Biochemist: The target is a bacterial KTSC domain-containing protein, possibly just one domain of it: MPVQQIRGSSAIERVAYNPLSRELSVWFSGRRRYIYSDVPAEIYQSLCEAGSAGRFVNSAVRGRFDCRADPPRRRYPD

The starting binder is an antibody Fv, with its heavy (HC) and light (LC) chains each numbered sequentially: VH: DVQLQESGPSLVKPSQTLSLTCSVTGDSITNGRSSWIRKFPGNRLEYMGFVNFEGKTEYNPSLKSRISITRDTSKNQYYLDLNSVTTEDTATYYCANRNLRYWGQGTLVTVSA VL: DIVLTQSPATLSVTPGNSVSLSCRASQSIEFFLHWYQQKSHESPRLLIKYAKTLASGIPSRFSGSGSGTDFTLSINSVETEDFGMYFCQQSYDYIRTFGGGTKLEIK

Here is the predicted structure of the unmutated complex.
Amino acid sequence: MPVQQIRGSSAIERVAYNPLSRELSVWFSGRRRYIYSDVPAEIYQSLCEAGSAGRFVNSAVRGRFDCRADPPRRRYPD
Amino acid sequence: DVQLQESGPSLVKPSQTLSLTCSVTGDSITNGRSSWIRKFPGNRLEYMGFVNFEGKTEYNPSLKSRISITRDTSKNQYYLDLNSVTTEDTATYYCANRNLRYWGQGTLVTVSA
Amino acid sequence: DIVLTQSPATLSVTPGNSVSLSCRASQSIEFFLHWYQQKSHESPRLLIKYAKTLASGIPSRFSGSGSGTDFTLSINSVETEDFGMYFCQQSYDYIRTFGGGTKLEIK
């Protein structure tokens, strides 16, 4: 699964896209991964070409594709 | 398979609160948006709002002071509360998830004295 | 508020013929337009997502086209099970909106 490191953006550290599942992964600062479902490959291509990944996600991705996050990190039960 | 099922009363009196439950199987409500939609007599559909994977909500401005959408992740259920109903709230209420890919069968709620 | 206007309100067709249904948005919604079918006493069924992508399990006689403000759902060689209501829906805004619907009925 290809992962692209994002340079010049402190809000987003990396992105990855799985073309078979059509899932776009976005890693934000603080390392929480958001997974956007059923994203057309054209959106991923545009994200990779954007001058600011953070602005692109906020303007072209957020709210338009269903989203989930990685499960919360497990805390020790005791 | 993903299945959604609405439950709650079919008759509500004016000025009361309409309360519905959506029970979800085959998918976790933390995997996306959990939405409520209603269909009025005459086939008009209205998107009411959602609770998202983080528990944040957004509501249709036409309903903003009357609507509350909440969830219980341990039961994999989410809920609609619509306050101060009138006869104009008579509609079939649907829950839906996965960007409106999967819908419940709908439940008719009649608001009548 | 993004308004979706569907036309015609009612479309009568003989099975075997082809039809096109229109959905017009009050502002550009790019390709964030989806089509649903709803038959009597059923919940909506997704047909087309993102203007032109056929949803899983939907027959190829359905197709979608358009972008921006003007969108079309086409049904090639209408079958008797295709009669019912058709709605467009936008996902450009957080709060989705639906068109008023087109009733497809037998001529």
């Amino acid at each position: 699964m290809p992962v692209q490191q994002i340079r010049g953006s402190s809000a987003i550290e990396r992105v990855a896209y799985n073309p078979l599942s059509r899932e776009l992964s976005v890693w934000f600062s603080g390392r929480r991964r958001y997974i956007y479902s059923d994203v057309p490959a054209e959106i991923y291509q545009s994200l990779c070409e954007a001058g600011s990944a953070g602005r692109f996600v906020n303007s072209a991705v957020r709210g338009r594709f269903d989203c989930r996050a990685d499960p919360p990190r497990r805390r020790y039960p005791d | 398979d993903v299945q959604l099922q609405e439950s709650g009363p079919s008759l509500v009196k004016p000025s009361q609160t309409l309360s519905l439950t959506c029970s979800v199987t085959g998918d976790s409500i933390t995997n996306g948006r959990s939405s409520w939609i209603r269909k009025f007599p005459g086939n008009r559909l209205e998107y009411m709002g959602f609770v998202n994977f983080e528990g944040k909500t957004e509501y249709n401005p036409s309903l903003k002071s009357r609507i509350s959408i909440t969830r219980d992740t341990s039961k994999n259920q989410y809920y609609l509360d619509l306050n101060s109903v009138t006869t104009e709230d008579t509609a079939t209420y649907y829950c839906a998830n996965r960007n409106l890919r999967y819908w419940g069968q709908g439940t008719l709620v009649t608001v009548s004295a | 508020d993004i308004v979706l206007t569907q036309s015609p309100a009612t479309l009568s067709v003989t099975p075997g013929n082809s039809v096109s249904l229109s959905c017009r948005a009050s502002q550009s919604i790019e390709f964030f337009l989806h089509w649903y079918q709803q038959k009597s006493h059923e919940s909506p069924r997704l047909l087309i997502k993102y203007a032109k992508t056929l949803a899983s399990g939907i027959p190829s006689r359905f197709s979608g086209s358009g972008s921006g403000t003007d969108f079309t759902l086409s049904i090639n060689s209408v079958e008797t099970e295709d009669f019912g209501m058709y709605f467009c829906q936008q996902s450009y805004d957080y709060i989705r909106t639906f068109g008023g619907g087109t009733k497809l009925e037998i001529k």

How does it sit?

Structural biologist: Structures and binding effects here are all computed, not measured. The HC meets a target strand, with HC Phe53 against target Tyr34, Cys67, Arg68 and Ala69. Both chains hydrogen-bond to the target loop running from Arg62 to Asp66. LC Phe31, Phe32 and Tyr50 cover a patch formed by target Pro40, Ile43 and Phe65, while LC Lys49 and Glu30 pair with target Asp38 and Arg64, respectively.

Biochemist: What affinity change is expected from swapping HC Phe53 to Gly?

Structural biologist: A large predicted decrease. The CDR-H2 ring lies against target Tyr34, Cys67, Arg68 and Ala69, and glycine leaves no side chain to cover them. The variant has no reliable docked position, so lost packing is only the likely explanation.

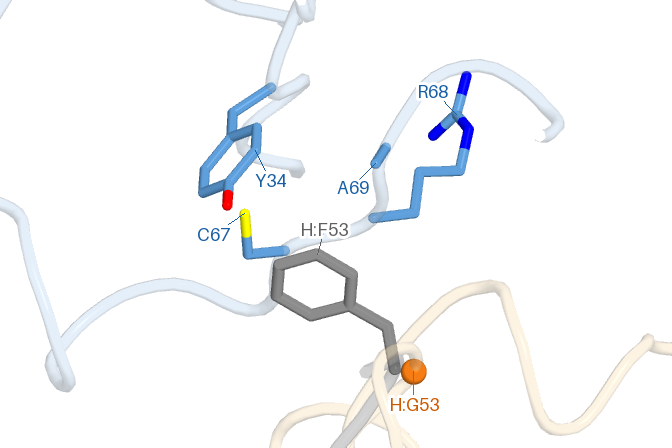
HC Phe53 to Gly, overlaid on the earlier design's pose near target Tyr34, Cys67, Arg68 and Ala69, with the old side chain gray, the new one orange and target residues blue. The close-ups each come from a single predicted structure, whose polar contacts are dashed; the description keeps to bonds found in a majority of the models.

Biochemist: How does binding shift, if at all, with LC Lys49 to Pro?

Structural biologist: Sharply downward in the prediction. This framework lysine touches target Asp38 and forms a salt bridge with it. Proline removes the charge and constrains the backbone beside CDR-L2. Either could matter, and the modelled complex is too uncertain to separate them.

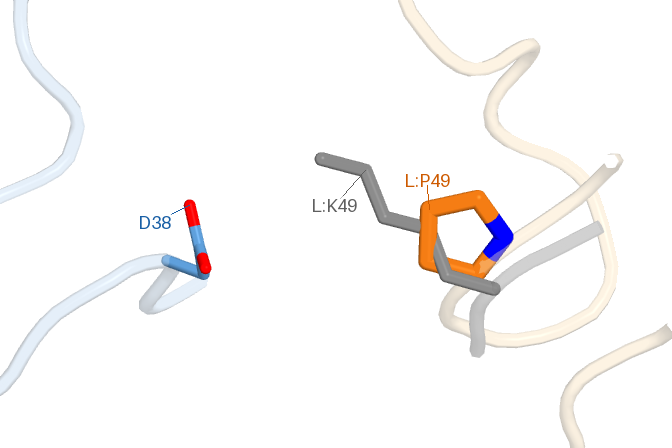
LC Lys49 to Pro, shown with target Asp38.

Biochemist: What does HC Phe53 to Thr do to binding?

Structural biologist: Decline, predicted to be steep. Threonine is short and polar, probably unable to span target Tyr34 and the Cys67 to Ala69 stretch as the ring does. Its own contacts cannot be placed with confidence.

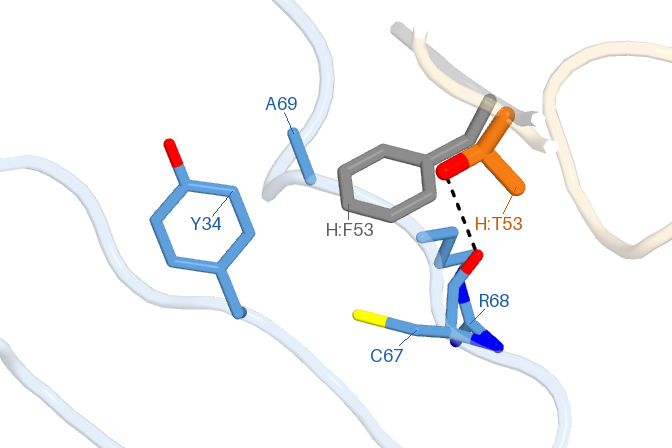
HC Phe53 to Thr, shown with target Tyr34, Cys67, Arg68 and Ala69.

Biochemist: What happens to affinity with HC Phe53 to Ser?

Structural biologist: Predicted affinity falls a long way, again without a trustworthy complex. Glycine, threonine and serine all give up the broad nonpolar face, which suggests this part of the target needs covering and a hydroxyl is no substitute.

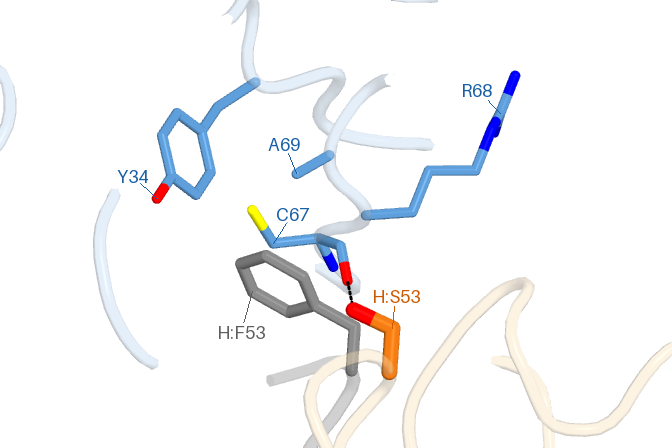
HC Phe53 to Ser, shown with target Tyr34, Cys67, Arg68 and Ala69.

Biochemist: I can only budget for swaps that improve binding. Does LC Phe31 to Val qualify?

Structural biologist: It doesn't; predicted binding goes down. This CDR-L1 ring rests on target Pro40 and Ile43. Valine is also hydrophobic but may be too short to reach them, though no dependable structure emerges to check that.

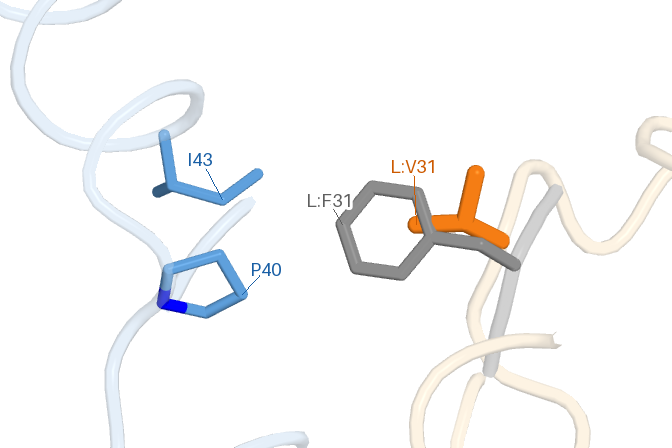
LC Phe31 to Val, shown with target Pro40 and Ile43.

Biochemist: What change is expected from LC Tyr92 to Trp?

Structural biologist: None to speak of in predicted affinity. Either ring at this CDR-L3 position leans on target Arg64, and the backbone hydrogen bond to that arginine stays. LC Glu30 loses its salt bridge to it. The larger ring seems to add little, and the starting design remains the best design so far.

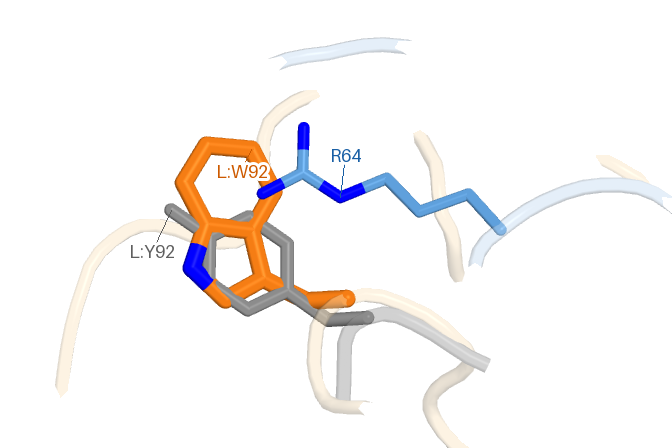
LC Tyr92 to Trp, shown with target Arg64.

Biochemist: Which way, if any, does HC Arg33 to Leu move binding?

Structural biologist: Upward, by the prediction, making this the best design so far. In CDR-H1, arginine touches target Gly63 and hydrogen-bonds to its backbone. Leucine gives that up but retains the main-chain bond to target Asp66. HC Gly32 gains a backbone-to-backbone bond with target Cys67, while the LC Glu30 bridge to target Arg64 is lost. A smaller, neutral residue may let the backbones settle together beside this arginine-rich loop.

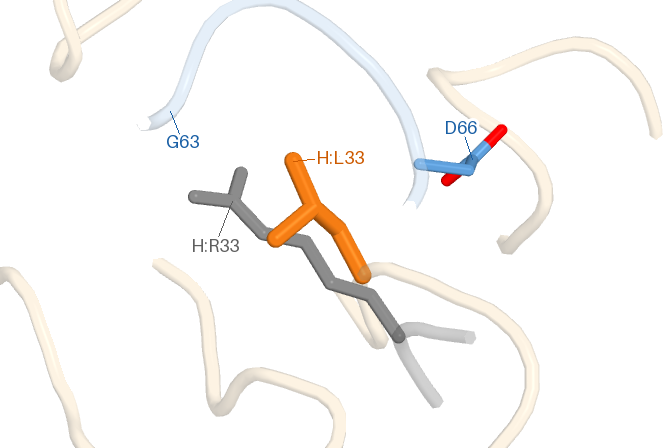
HC Arg33 to Leu, shown with target Gly63 and Asp66.

Biochemist: Keeping that leucine, give me a verdict on HC Glu54 to Asp.

Structural biologist: Improvement, as modelled, so this step is carried forward too. The CDR-H2 glutamate touches and hydrogen-bonds to target Tyr34, whereas aspartate forms a salt bridge with target Arg62. That pairing plausibly outweighs the losses, which include HC Phe53's contact with target Ala69 and LC Tyr50's bond to the target Asp38 backbone.

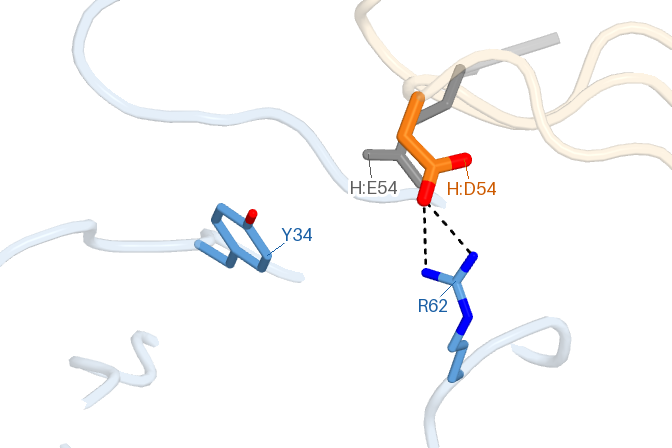
HC Glu54 to Asp, shown with target Tyr34 and Arg62.

Biochemist: With both swaps in place, what happens on changing HC Arg98 to Lys?

Structural biologist: Predicted affinity falls. This CDR-H3 arginine only grazes target Ser37 and Asp66, and lysine grazes just Asp66. The charge is preserved, and HC Asn31 even gains contact with target Arg68, so the contacts don't readily explain the drop.

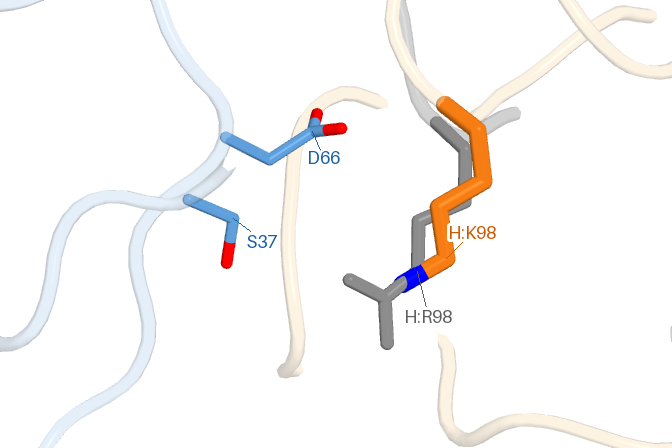
HC Arg98 to Lys, shown with target Ser37 and Asp66.

Biochemist: Does HC Gly32 to Thr earn a place in my budget?

Structural biologist: No; predicted binding drops heavily. Threonine hydrogen-bonds to target Asp66, but glycine's backbone pairing with target Cys67 disappears. New contacts from HC Asn31 to target Arg68 and HC Leu33 to target Gly63 don't compensate. I infer that CDR-H1 needs glycine's small size or flexibility to approach the strand.

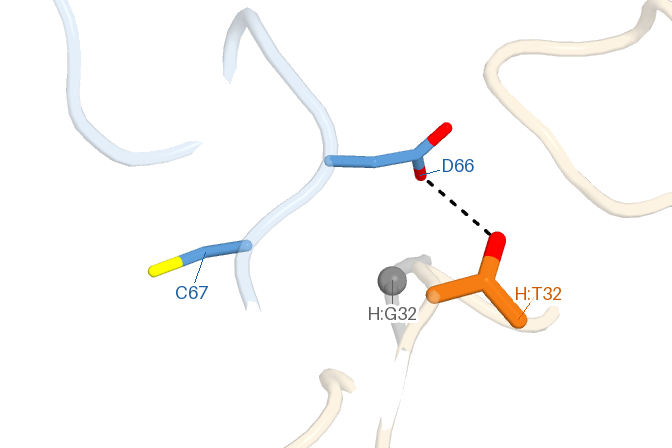
HC Gly32 to Thr, shown with target Asp66 and Cys67.

Biochemist: What is the expected effect of LC Tyr94 to Lys?

Structural biologist: An increase in predicted affinity, so it joins the best design so far. Both residues touch target Gly63 from CDR-L3, and the differences lie elsewhere. HC Thr30 meets target Tyr76, and HC Arg71 bonds to the target Pro77 backbone. Less favorably, HC Asp72 nears the like-charged target Asp78, and LC Lys49 loses its packing against target Asp38. Engaging the target's tail may help, but the local contacts don't show why lysine would cause that.

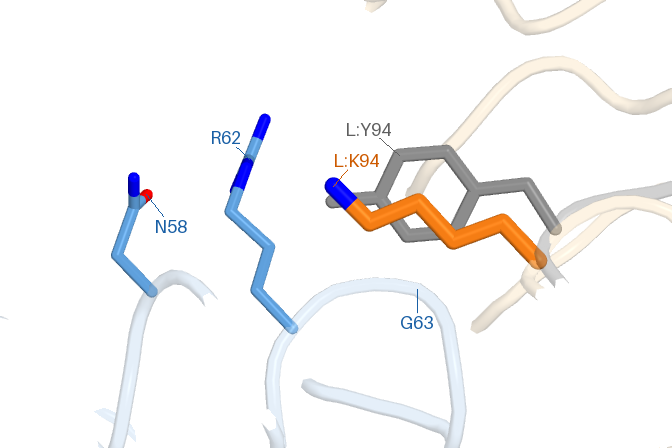
LC Tyr94 to Lys, shown with target Asn58, Arg62 and Gly63.

Biochemist: From there, does binding shift with HC Asn99 to Arg?

Structural biologist: It shifts far downward in the prediction. The CDR-H3 asparagine bonds to the target Arg64 backbone and, through its own backbone, to target Asp66. Arginine trades these for salt bridges to target Asp38 and Asp66 and packing against target Phe65 and Asp66. LC Tyr50 and Lys94 gain hydrogen bonds too, but the HC Thr30 and Arg71 contacts with the tail vanish. The bulkier residue probably disturbs a close fit that the added charge pairs cannot replace.

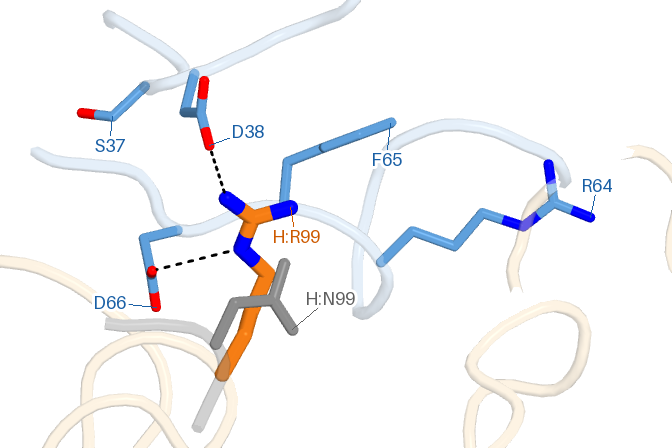
HC Asn99 to Arg, shown with target Ser37, Asp38, Arg64, Phe65 and Asp66.

Biochemist: A verdict on HC Asn52 to Lys?

Structural biologist: Decline, as predicted binding goes. The CDR-H2 asparagine brushes target Arg62 and Gly63; lysine brushes only Arg62. HC Asp54 loses its bridge to that arginine, HC Gly32 its bond to target Cys67, and HC Thr30 its contact with target Tyr76, although contacts to target Ala69 and Asp38 return. A positive charge beside target Arg62 may unsettle the arrangement.

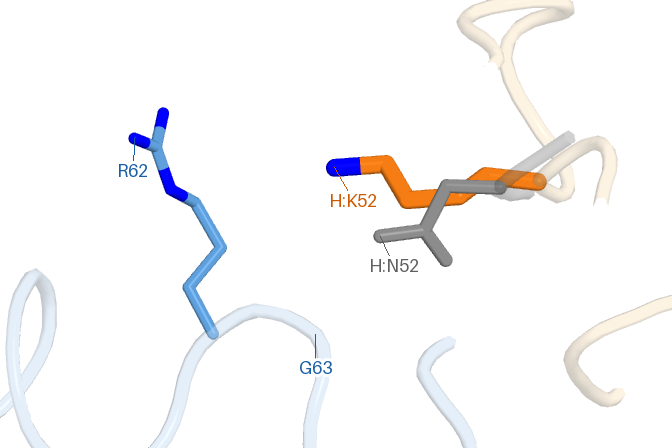
HC Asn52 to Lys, shown with target Arg62 and Gly63.

Biochemist: What happens to affinity with LC Tyr92 to Asp?

Structural biologist: Predicted affinity holds about steady, and tyrosine stays. Aspartate replaces ring packing on target Arg64 with a salt bridge and keeps the backbone bond. LC Ser91 and Tyr50 gain hydrogen bonds, while LC Phe31 leaves target Ile43. Tyrosine, tryptophan and aspartate all share that backbone bond, which may matter more than the side chain.

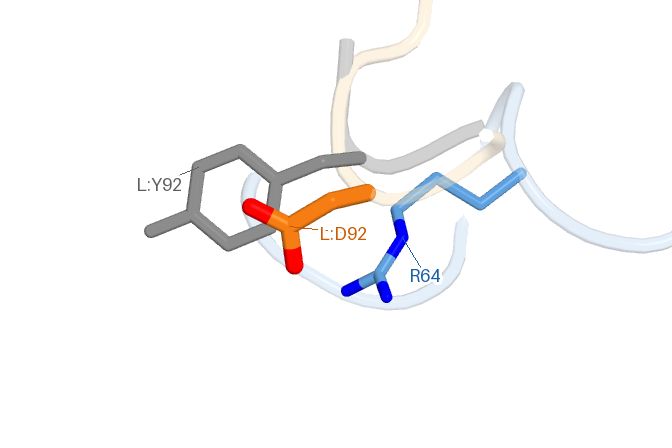
LC Tyr92 to Asp, shown with target Arg64.

Biochemist: Would HC Gly55 to Trp qualify for my budget?

Structural biologist: It wouldn't; computed binding goes down. This CDR-H2 glycine lies just within reach of target Pro77. Tryptophan presses against target Asp78, but HC Thr30 loses target Tyr76 and HC Arg71 loses its bond to target Pro77. The large ring probably displaces the tail.

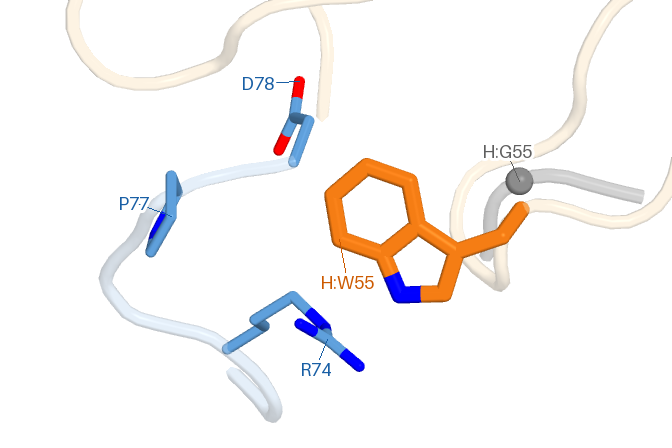
HC Gly55 to Trp, shown with target Arg74, Pro77 and Asp78.

Biochemist: Which design comes out best overall?

Structural biologist: The one combining HC Arg33 to Leu, HC Glu54 to Asp and LC Tyr94 to Lys. It is predicted to bind far better than the start, with a confidently modelled interface: VH: DVQLQESGPSLVKPSQTLSLTCSVTGDSITNGLSSWIRKFPGNRLEYMGFVNFDGKTEYNPSLKSRISITRDTSKNQYYLDLNSVTTEDTATYYCANRNLRYWGQGTLVTVSA VL: DIVLTQSPATLSVTPGNSVSLSCRASQSIEFFLHWYQQKSHESPRLLIKYAKTLASGIPSRFSGSGSGTDFTLSINSVETEDFGMYFCQQSYDKIRTFGGGTKLEIK

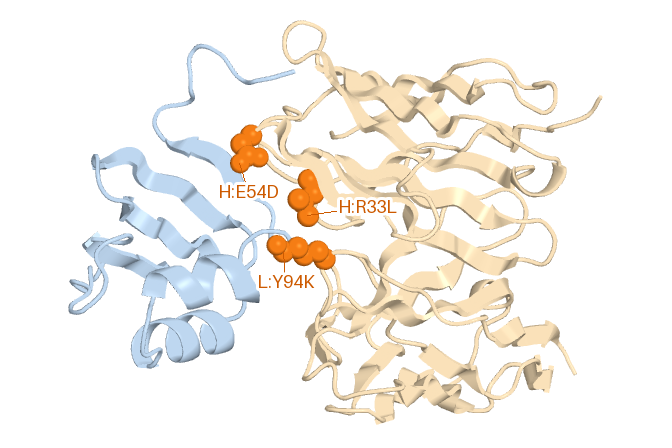
The whole final complex, with the target pale blue, the binder pale orange and side chains that differ from the start as orange spheres.

Biochemist: So what does this target want from a binder?

Structural biologist: The predictions favor aromatic cover on two surfaces: HC Phe53 over target Tyr34, Cys67 and Arg68, and LC Phe31 over target Pro40 and Ile43, alongside the untested LC Phe32 and Tyr50. They also favor a close fit to the target backbone from Gly63 to Cys67, with glycine at HC 32, leucine rather than arginine at HC 33, and compact, polar asparagine at HC 99.

The preferred charges are HC Asp54 facing target Arg62 and LC Lys49 facing target Asp38, though only proline is tried against the latter. LC Lys94 and HC Arg98 are favored for less clear reasons, and LC 92 tolerates either a ring or an acid. Glycine at HC 55 seems to leave room for the target's tail to meet HC Thr30 and Arg71.

They argue against shrinking the rings at HC 53 and LC 31, putting proline at LC 49, adding bulk at HC 32 or 55, or placing long, positive side chains at HC 52 or 99. A new salt bridge is not enough in these predictions when the surrounding fit is lost.